The target is a bacterial YkgJ family cysteine cluster protein. Its site brings together the N-terminal helix, other helical stretches, several strands and their neighbouring loops.

Target sequence: MDERLKDIVENLDSMKIGLDEPFKFHCMMCGKCCIHREDILLSPRDIYNMSKELGIKPEGLFERYCEVYIGPDSRVPIVRLKPRGSVKRCPLLKNRKCMVHKAKPTVCAMFPLGRCIVAVNPEEGLKDISKGQFQYIFNNPGCGDASETHTAREYLESFGIPVEDNFFLKWQQAVLDMGNFFRKIEKTVSNETMELIWRAAFIGLYLHYETEKDFMPQFDSNVKNFFDMLHSVFPEGGDKTVT

The binder is a nanobody, which starts as: QVQLVESGGGLVQPGGSLRLSCAASGSIFSYSSTGWYRQAPGKQRELVAHIGSNGKTKYADSVKGRFTISRDNAKNTVYLQMNSLKPEDTAVYYCNEIEGYISDLSINGYAVIESWGQGTQVTVSS

Here is the predicted structure of the unmutated complex.
């Protein structure tokens, strides 16, 4: 159970922040964000960027610093930085410094801001993630001080993070689609088959990148290839009834 | 994905009662919360009542003791029982649902879908 997701779901209205609404935060370089961290999740872009920064392949980054599990609710592969020791220390903290400082995971770079997708037209809901709008949130950090004033726009731009992040929309769509597909077929396929599908998703969506080439063309291709394979193996069998 | 349909509004005399319904479809209810909001003409939209995924409830001070929010998970429906209605309760009432999707587990990368219904008019005539 993800306590942060539950907190956002319960309290979103009080967490919302406009792009140009001021908030106060200054990182004091205290290292609290690197201790007691069981929740540093990685997107494919994070893995690619960190692999490139460290000069190793995505498979090597994963083997040394990461782990994968199947989300209990989403039923999709989730990759996180592997917590170390009794204090659940970030594995990339070395000599009080982040080994990937220039290529920090997005969640670390954006802290204390968060990002949500909301429907443009409430009556239609959100059927296509690419049609959603970003809603940023601010939740009081347990660290730093209030000596600096920012807006979400200025803060994100200072880290090179687009306010309108096309990758984020595409990744959220892929995760939603994959989860819907997996929950359906998991009811009908053997455990062995489901394990193979989960492994294909993990390798194909998170690891299959060459750091010498641009990320986005590879990501688009990997997502397309994965879903083409799924639809080829399960064309309409899950949606077809004997009736 | 989530579609919300409000019903149960109408015209009522002061002291009367109404029961609003918010039926959700196309959602996974395991990580959702529902709020009722209202907006009177010329005023800001305000929270009236909220029920969390764990069943905990919250109420605006102006409605405590008169309104009750509840959930029927079998029907994917949230209710607002409004008793002892006053002219000040006249407004369009909207339901709001927040549903969490798994993508990132930190507040910086969560995919959360917020949905609103079309609204239902409640009029308490003096």
């Amino acid at each position: 159970m993800d306590e942060r997701l539950k907190d956002i779901v319960e309290n979103l209205d009080s967490m919302k922040i406009g792009l140009d609404e001021p908030f106060k935060f200054h990182c004091m370089m205290c290292g609290k964000c690197c201790i007691h961290r069981e929740d540093i999740l990685l997107s494919p872009r994070d893995i690619y960027n960190m692999s490139k920064e460290l000069g190793i392949k995505p498979e090597g980054l994963f083997e040394r610093y990461c782990e994968v599990y199947i989300g209990p609710d989403s039923r999709v592969p989730i990759v996180r930085l592997k917590p170390r020791g009794s204090v659940k220390r970030c594995p990339l903290l070395k000599n009080r410094k982040c080994m990937v400082h220039k290529a920090k995971p997005t969640v670390c770079a954006m802290f204390p801001l968060g990002r949500c997708i909301v429907a443009v037209n409430p009556e239609e809901g959100l059927k296509d993630i690419s049609k959603g709008q970003f809603q940023y949130i601010f939740n009081n950090p347990g660290c730093g001080d209030a000596s600096e004033t920012h807006t979400a726009r200025e803060y994100l731009e200072s880290f090179g993070i687009p306010v309108e992040d096309n990758f984020f929309l595409k990744w959220q769509q892929a995760v939603l689609d994959m989860g819907n597909f997996f929950r359906k077929i998991e009811k009908t396929v053997s455990n062995e088959t489901m394990e193979l599908i989960w492994r294909a998703a993990f390798i194909g969506l998170y690891l299959h990148y060459e750091t010498e080439k641009d990320f986005m063309p590879q990501f688009d291709s990997n997502v397309k290839n994965f879903f083409d394979m799924l639809h080829s193996v399960f064309p309409e069998g899950g949606d077809k009834t004997v009736t | 994905q989530v579609q919300l349909v409000e019903s149960g509004g109408g015209l009522v005399q002061p002291g009367g009662s109404l029961r609003l319904s918010c039926a959700a479809s196309g959602s996974i209810f395991s990580y959702s919360s529902t709020g009722w909001y209202r907006q009177a003409p010329g005023k800001q939209r305000e929270l009236v009542a909220h029920i969390g995924s764990n069943g905990k409830t919250k109420y605006a001070d102006s409605v405590k003791g008169r309104f009750t929010i509840s959930r029927d998970n079998a029907k994917n429906t949230v209710y607002l029982q409004m008793n002892s209605l006053k002219p000040e309760d006249t407004a369009v009432y909207y339901c709001n649902e927040i549903e969490g999707y798994i993508s990132d587990l930190s507040i910086n990368g969560y995919a959360v879908i917020e949905s609103w219904g079309q609204g239902t008019q409640v009029t308490v005539s003096s």

Every structure and outcome here is computed, with the effect of each change inferred from prediction rather than measured. Numbering is sequential along each chain, not by an antibody scheme, and replacements always refer to the binder. The starting design has no reliable placement on the target.

What impact does I98P+S106N, in CDR3, have on the binding strength of this binder?

Result: Predicted binding strength decreases. Proline restricts the backbone and asparagine enlarges a small polar side chain, but neither design docks convincingly, so contacts cannot explain the drop. The starting design stays.

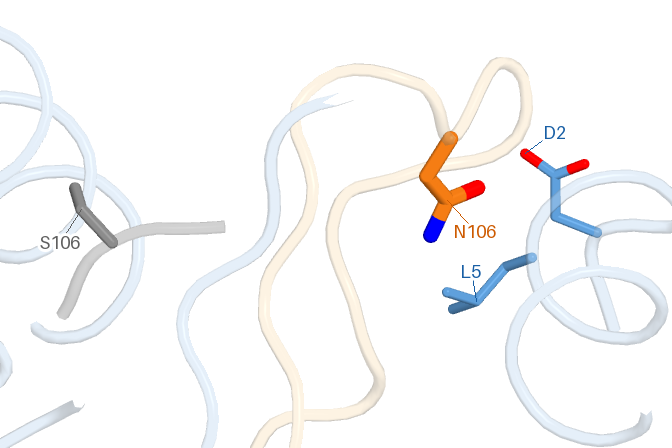
S106N near target D2 and L5, with the old binder laid onto the new pose, the old side chain gray, the new one orange and target residues blue. Throughout, dashed lines are the polar contacts of just the one model drawn; the discussion ignores those that don't recur across predictions.

If the starting design acquires Y110I+V112T in CDR3, which direction does binding move?

Result: Downward, most likely, by prediction. The variant gives up an aromatic ring at 110 and adds a hydroxyl at 112. Its placement remains too uncertain to blame any contact, and it is dropped.

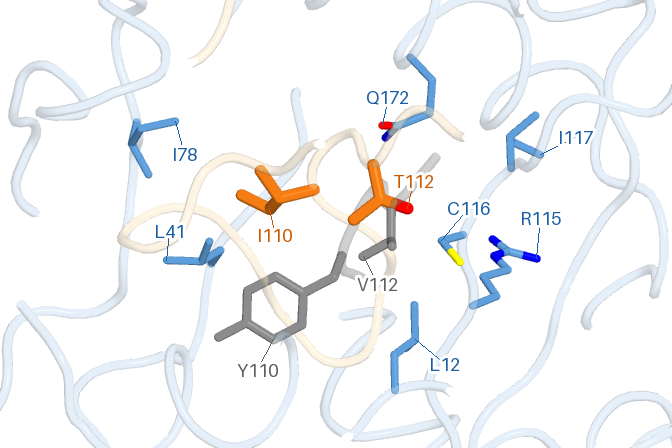
Y110I+V112T near target L12, R115, C116 and I117.

Is the Y101F+I107V variant likely to gain or lose affinity for the target?

Result: Likely neither; predicted affinity holds. Trimming a hydroxyl and a methyl group from CDR3 leaves the binding geometry unresolved, and neither replacement is kept.

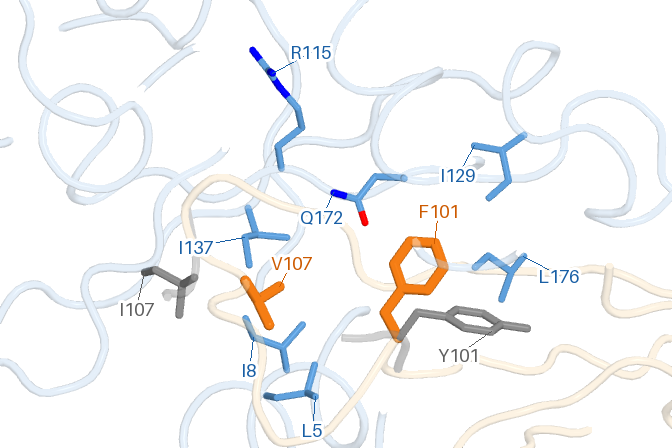
Y101F+I107V near target L5, I8, I129 and L176.

How does I102V+L105W affect binding strength?

Result: Computed binding strength is essentially unaffected. One hydrophobic CDR3 side chain shrinks and another grows, still without a dependable pose. The starting design remains the best so far.

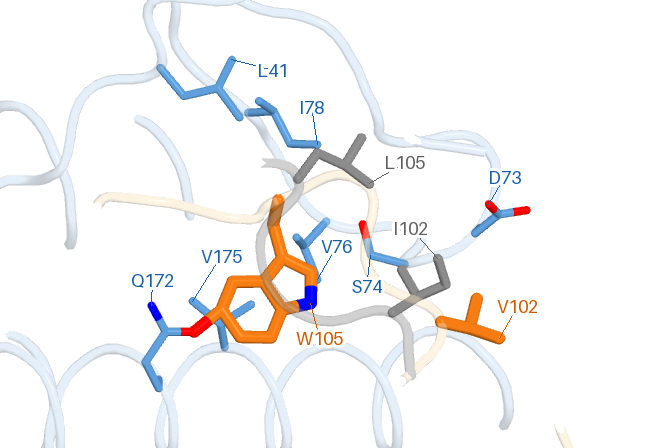
I102V+L105W near target L41, D73, S74 and V175, with the old binder laid onto the new pose.

Suppose the starting design acquires G109Q+Y110F: which way does binding move?

Result: Upward, the prediction says, and a well-defined pose appears. In CDR3, Q109 lies against target T106, M110, R115 and F168, and hydrogen-bonds to that arginine. Binder F110 nestles among target L5, I8, V9, C116 and I137, while its backbone pairs with the target strand at R115 and I117.

Glutamine offers reach that glycine lacks, and such a nonpolar pocket plausibly prefers a ring without tyrosine's hydroxyl. Their contributions cannot be separated, and both are carried forward.

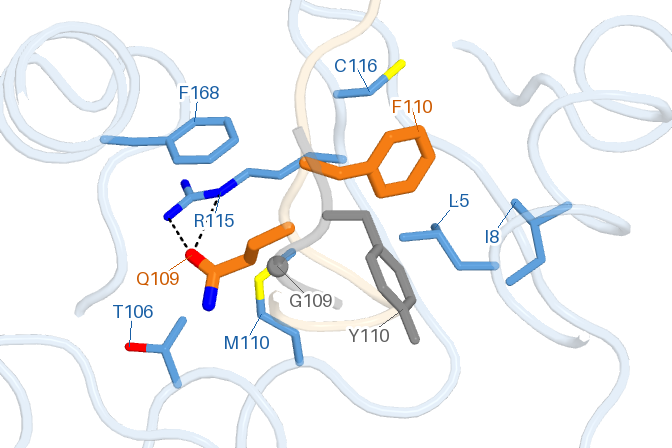
G109Q+Y110F among target L5, I8, M110, R115 and F168.

Is adding N108V+A111L likely to gain or lose affinity?

Result: Likely neither; modelled affinity holds. Valine at 108 keeps the backbone pairing with target R115 and the contact with target V107, trading asparagine's hydrogen bond to the V107 backbone for contact with target M110. Leucine at 111 rests on target I117, which alanine only grazes, but binder F110 and V112 lose target V9. Gains and losses may cancel, and the pair is not kept.

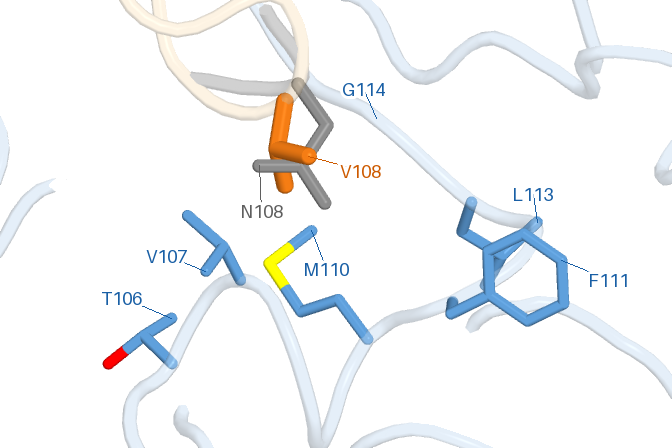
N108V beside target T106, V107 and M110.

What impact does S106Y+E114P have on binding strength?

Result: Predicted binding strength decreases, and the pose becomes unreliable. Binder S106 only brushes target L5, L41 and V107, where tyrosine may not fit. Binder E114 pairs backbone to backbone with target A119, and proline, lacking an amide hydrogen, suits strand pairing poorly. Either could be responsible, and both are discarded.

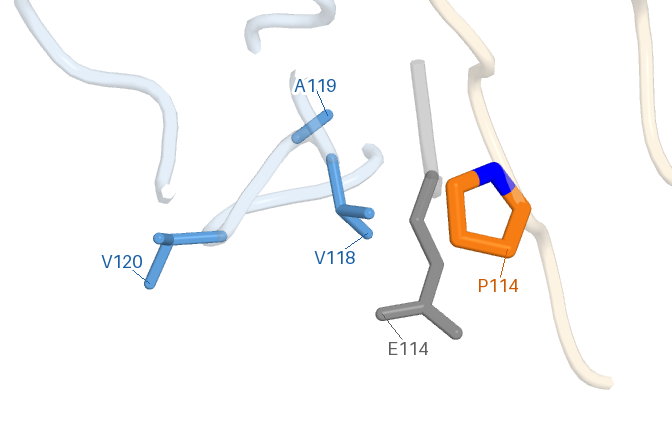
E114P beside target V118, A119 and V120.

If the best design so far acquires D104S+F110N, where does binding go?

Result: Sharply downward in the prediction, with no trustworthy pose left. Binder D104 fits against target G71, P72 and I78 and hydrogen-bonds to the target loop at D73 and S74, bonds that a shorter serine may not reach. Asparagine at 110 would put a polar amide in phenylalanine's hydrophobic pocket. Both anchors may suffer, and the variant is dropped.

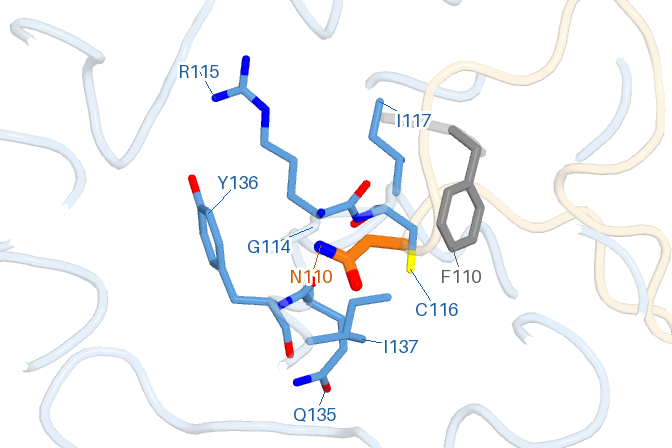
F110N near target R115, C116, I117 and I137, with the variant laid onto the earlier design's pose.

Is the I113V+E114L variant likely to gain or lose affinity?

Result: It is predicted to gain affinity. Near the end of CDR3, valine at 113 keeps target L126 and exchanges target G125 for P122. Leucine at 114 retains the backbone pairing with target A119, extends it to N121, and leans on target V118 and V120, which probably suit it better than they suit a charged glutamate. Binder Y37, in the framework, also gains a hydrogen bond to target D13. Both replacements are kept.

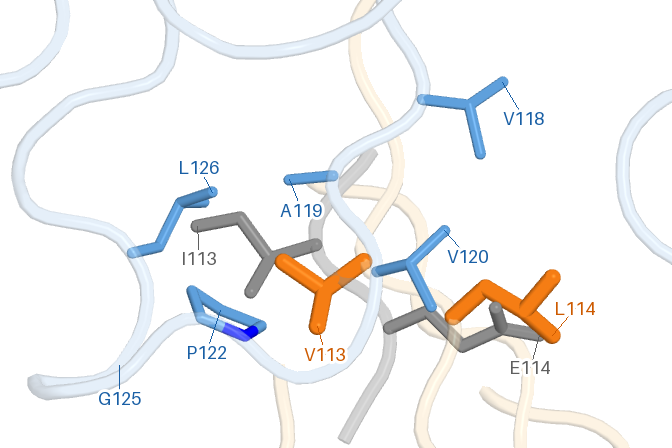
I113V+E114L along target V118, V120, P122 and L126.

What does Y101F+S106G do to binding strength?

Result: Computed binding strength decreases. Either ring at 101 contacts target L126, while glycine at 106 loses only a faint touch on target V107. The contacts do not explain the decline, though glycine may make the loop too flexible. The variant is set aside.

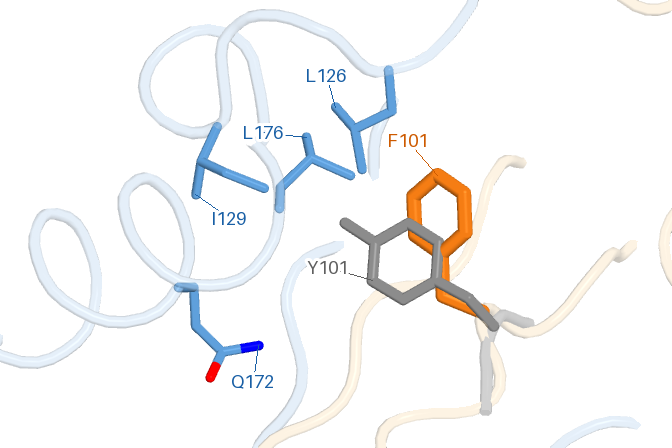
Y101F near target L126, I129, Q172 and L176.

Should the best design so far acquire I98Q+Y101K, which direction does binding move?

Result: Probably nowhere; the prediction stays flat. Glutamine at 98 replaces packing against target V9 with glancing contacts along that helix, and lysine at 101 leaves target L126 without finding a steady partner. Neither original contact seems essential, but the pair is not adopted.

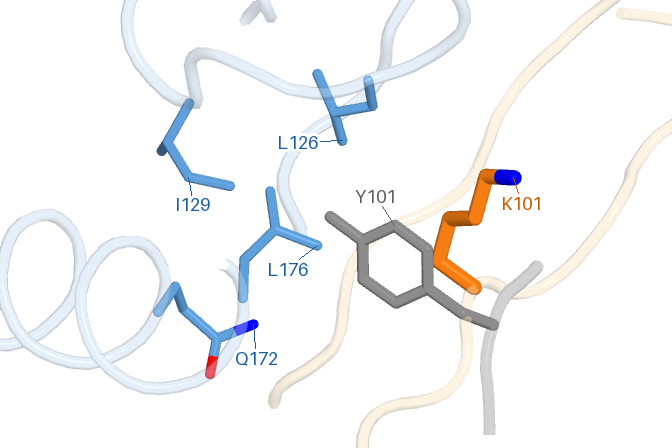
Y101K near target L126, I129, Q172 and L176.

Is I102Y+S115R likely to gain or lose affinity for the target?

Result: A gain in affinity is expected. Isoleucine at 102 contacts only target D73, whereas tyrosine also reaches target S74, L176, G179 and R183 and hydrogen-bonds to the backbone of target N180. Its long, polar-tipped ring appears to bridge a loop and a helix. Arginine at binder 115, like serine, only skims the target around N121. The contacts point to tyrosine without isolating it, and both go forward.

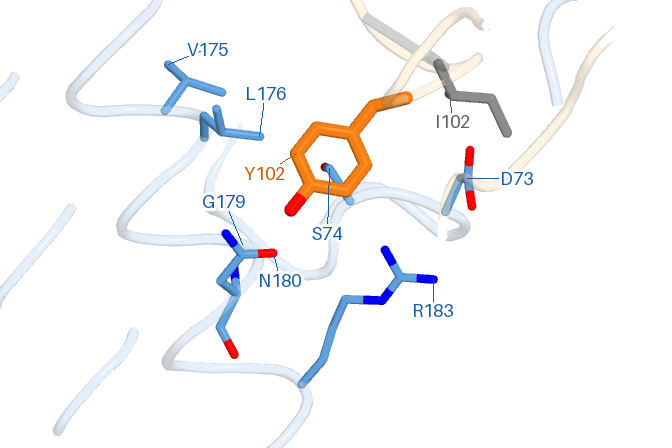
I102Y among target D73, S74, L176, N180 and R183.

What is the impact of G52T+S103R on binding strength?

Result: Predicted binding strength increases. Serine at 103 contacts target K6 and hydrogen-bonds to target D73. Arginine keeps the lysine contact, reaches target M1 and forms salt bridges with target E3 and D73, so its charge plausibly suits this acidic pair.

In CDR2, threonine at 52 settles against target E10, which glycine hardly meets. Binder S33 gains a hydrogen bond to that glutamate's backbone, and binder S53 and N54 gain bonds to target K6. Both replacements are kept, and either may contribute.

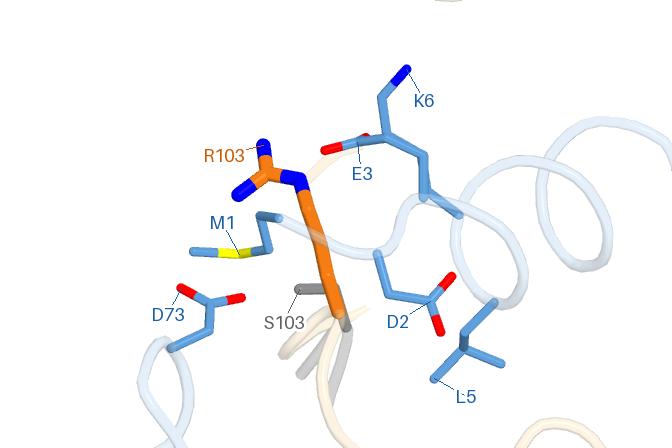
S103R among target M1, E3, K6 and D73.

If the best design so far acquires A111I+R115S, which way does binding move?

Result: Downward, according to the prediction. Isoleucine at 111 presses on target L126, I129 and Q172, where alanine makes at most light contact, and serine at 115 loses a faint touch on target G125. Elsewhere, binder Y31, H50 and N54 lose contacts with the target's N-terminal helix. The added bulk may shift the binder, or arginine may matter more than its contacts suggest. Neither replacement stays.

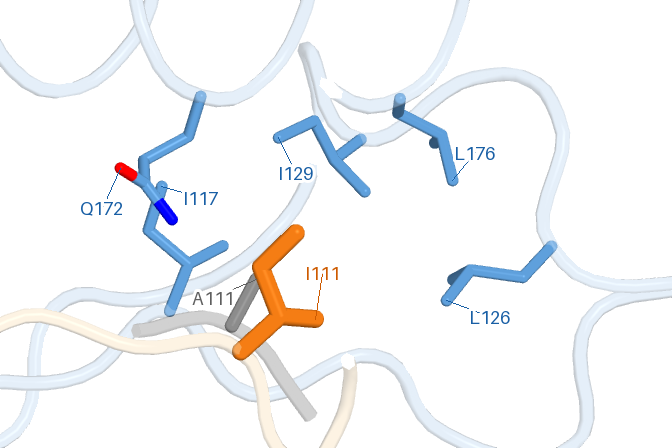
A111I near target I117, L126, I129 and Q172.

Is the L105S+I107P variant likely to gain or lose affinity?

Result: It is predicted to lose affinity. Serine at 105 gives up leucine's contact with target V175. Proline at 107 keeps target R4 and meets D39, but abandons target L5 and I8. Lost hydrophobic packing is a reasonable explanation, and the variant is dropped.

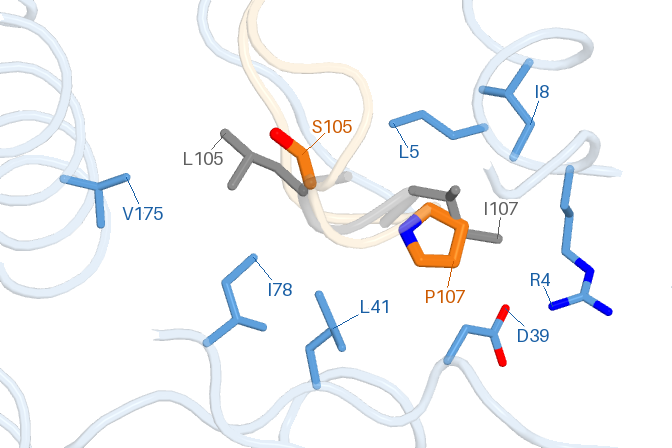
L105S+I107P near target R4, L5, I8, D39 and V175.

How does I107P+A111I affect binding strength?

Result: Modelled binding strength decreases. Proline again loses target L5 and I8, and isoleucine again meets target L126, I129 and Q172. Binder Y31 loses target V9, while binder S33 and H50 lose their bonds to the backbone of target E10. Each replacement has now fared poorly with different partners, though neither is tested alone, and both are discarded.

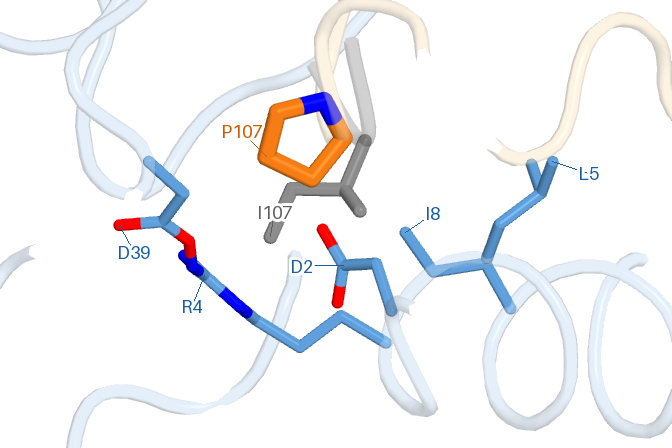
I107P near target R4, L5, I8 and D39.

The best design overall carries G52T+I102Y+S103R+G109Q+Y110F+I113V+E114L+S115R. It has a confidently modelled interface and is predicted to bind far better than the start.

Final sequence: QVQLVESGGGLVQPGGSLRLSCAASGSIFSYSSTGWYRQAPGKQRELVAHITSNGKTKYADSVKGRFTISRDNAKNTVYLQMNSLKPEDTAVYYCNEIEGYYRDLSINQFAVVLRWGQGTQVTVSS

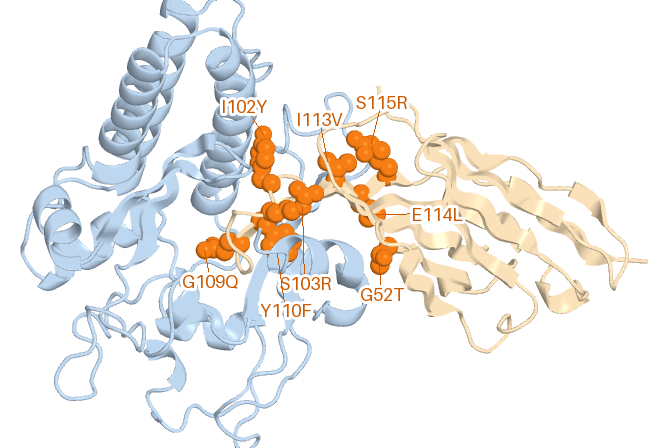
The whole final complex, with the target pale blue, the binder pale orange and side chains that differ from the start as orange spheres.

The predictions favor a CDR3 whose backbone, from 108 to 114, pairs with the target from R115 to N121. Along it, they favor glutamine at 109, phenylalanine at 110 in the hydrophobic pocket, and aliphatic side chains at 112 to 114. Earlier in the loop, binder Y102 bridges loop and helix, R103 answers the target's acidic E3 and D73, binder D104 supplies hydrogen bonds, and binder L105 and I107 cover nonpolar surface. Polar side chains in CDR1 and CDR2, including T52, engage target K6 and E10.

With the caution that replacements come in pairs, the predictions disfavor proline at binder 98, 107 or 114, replacing S106, and isoleucine at 111. Above all, they disfavor giving up aspartate 104 and the ring at 110 together.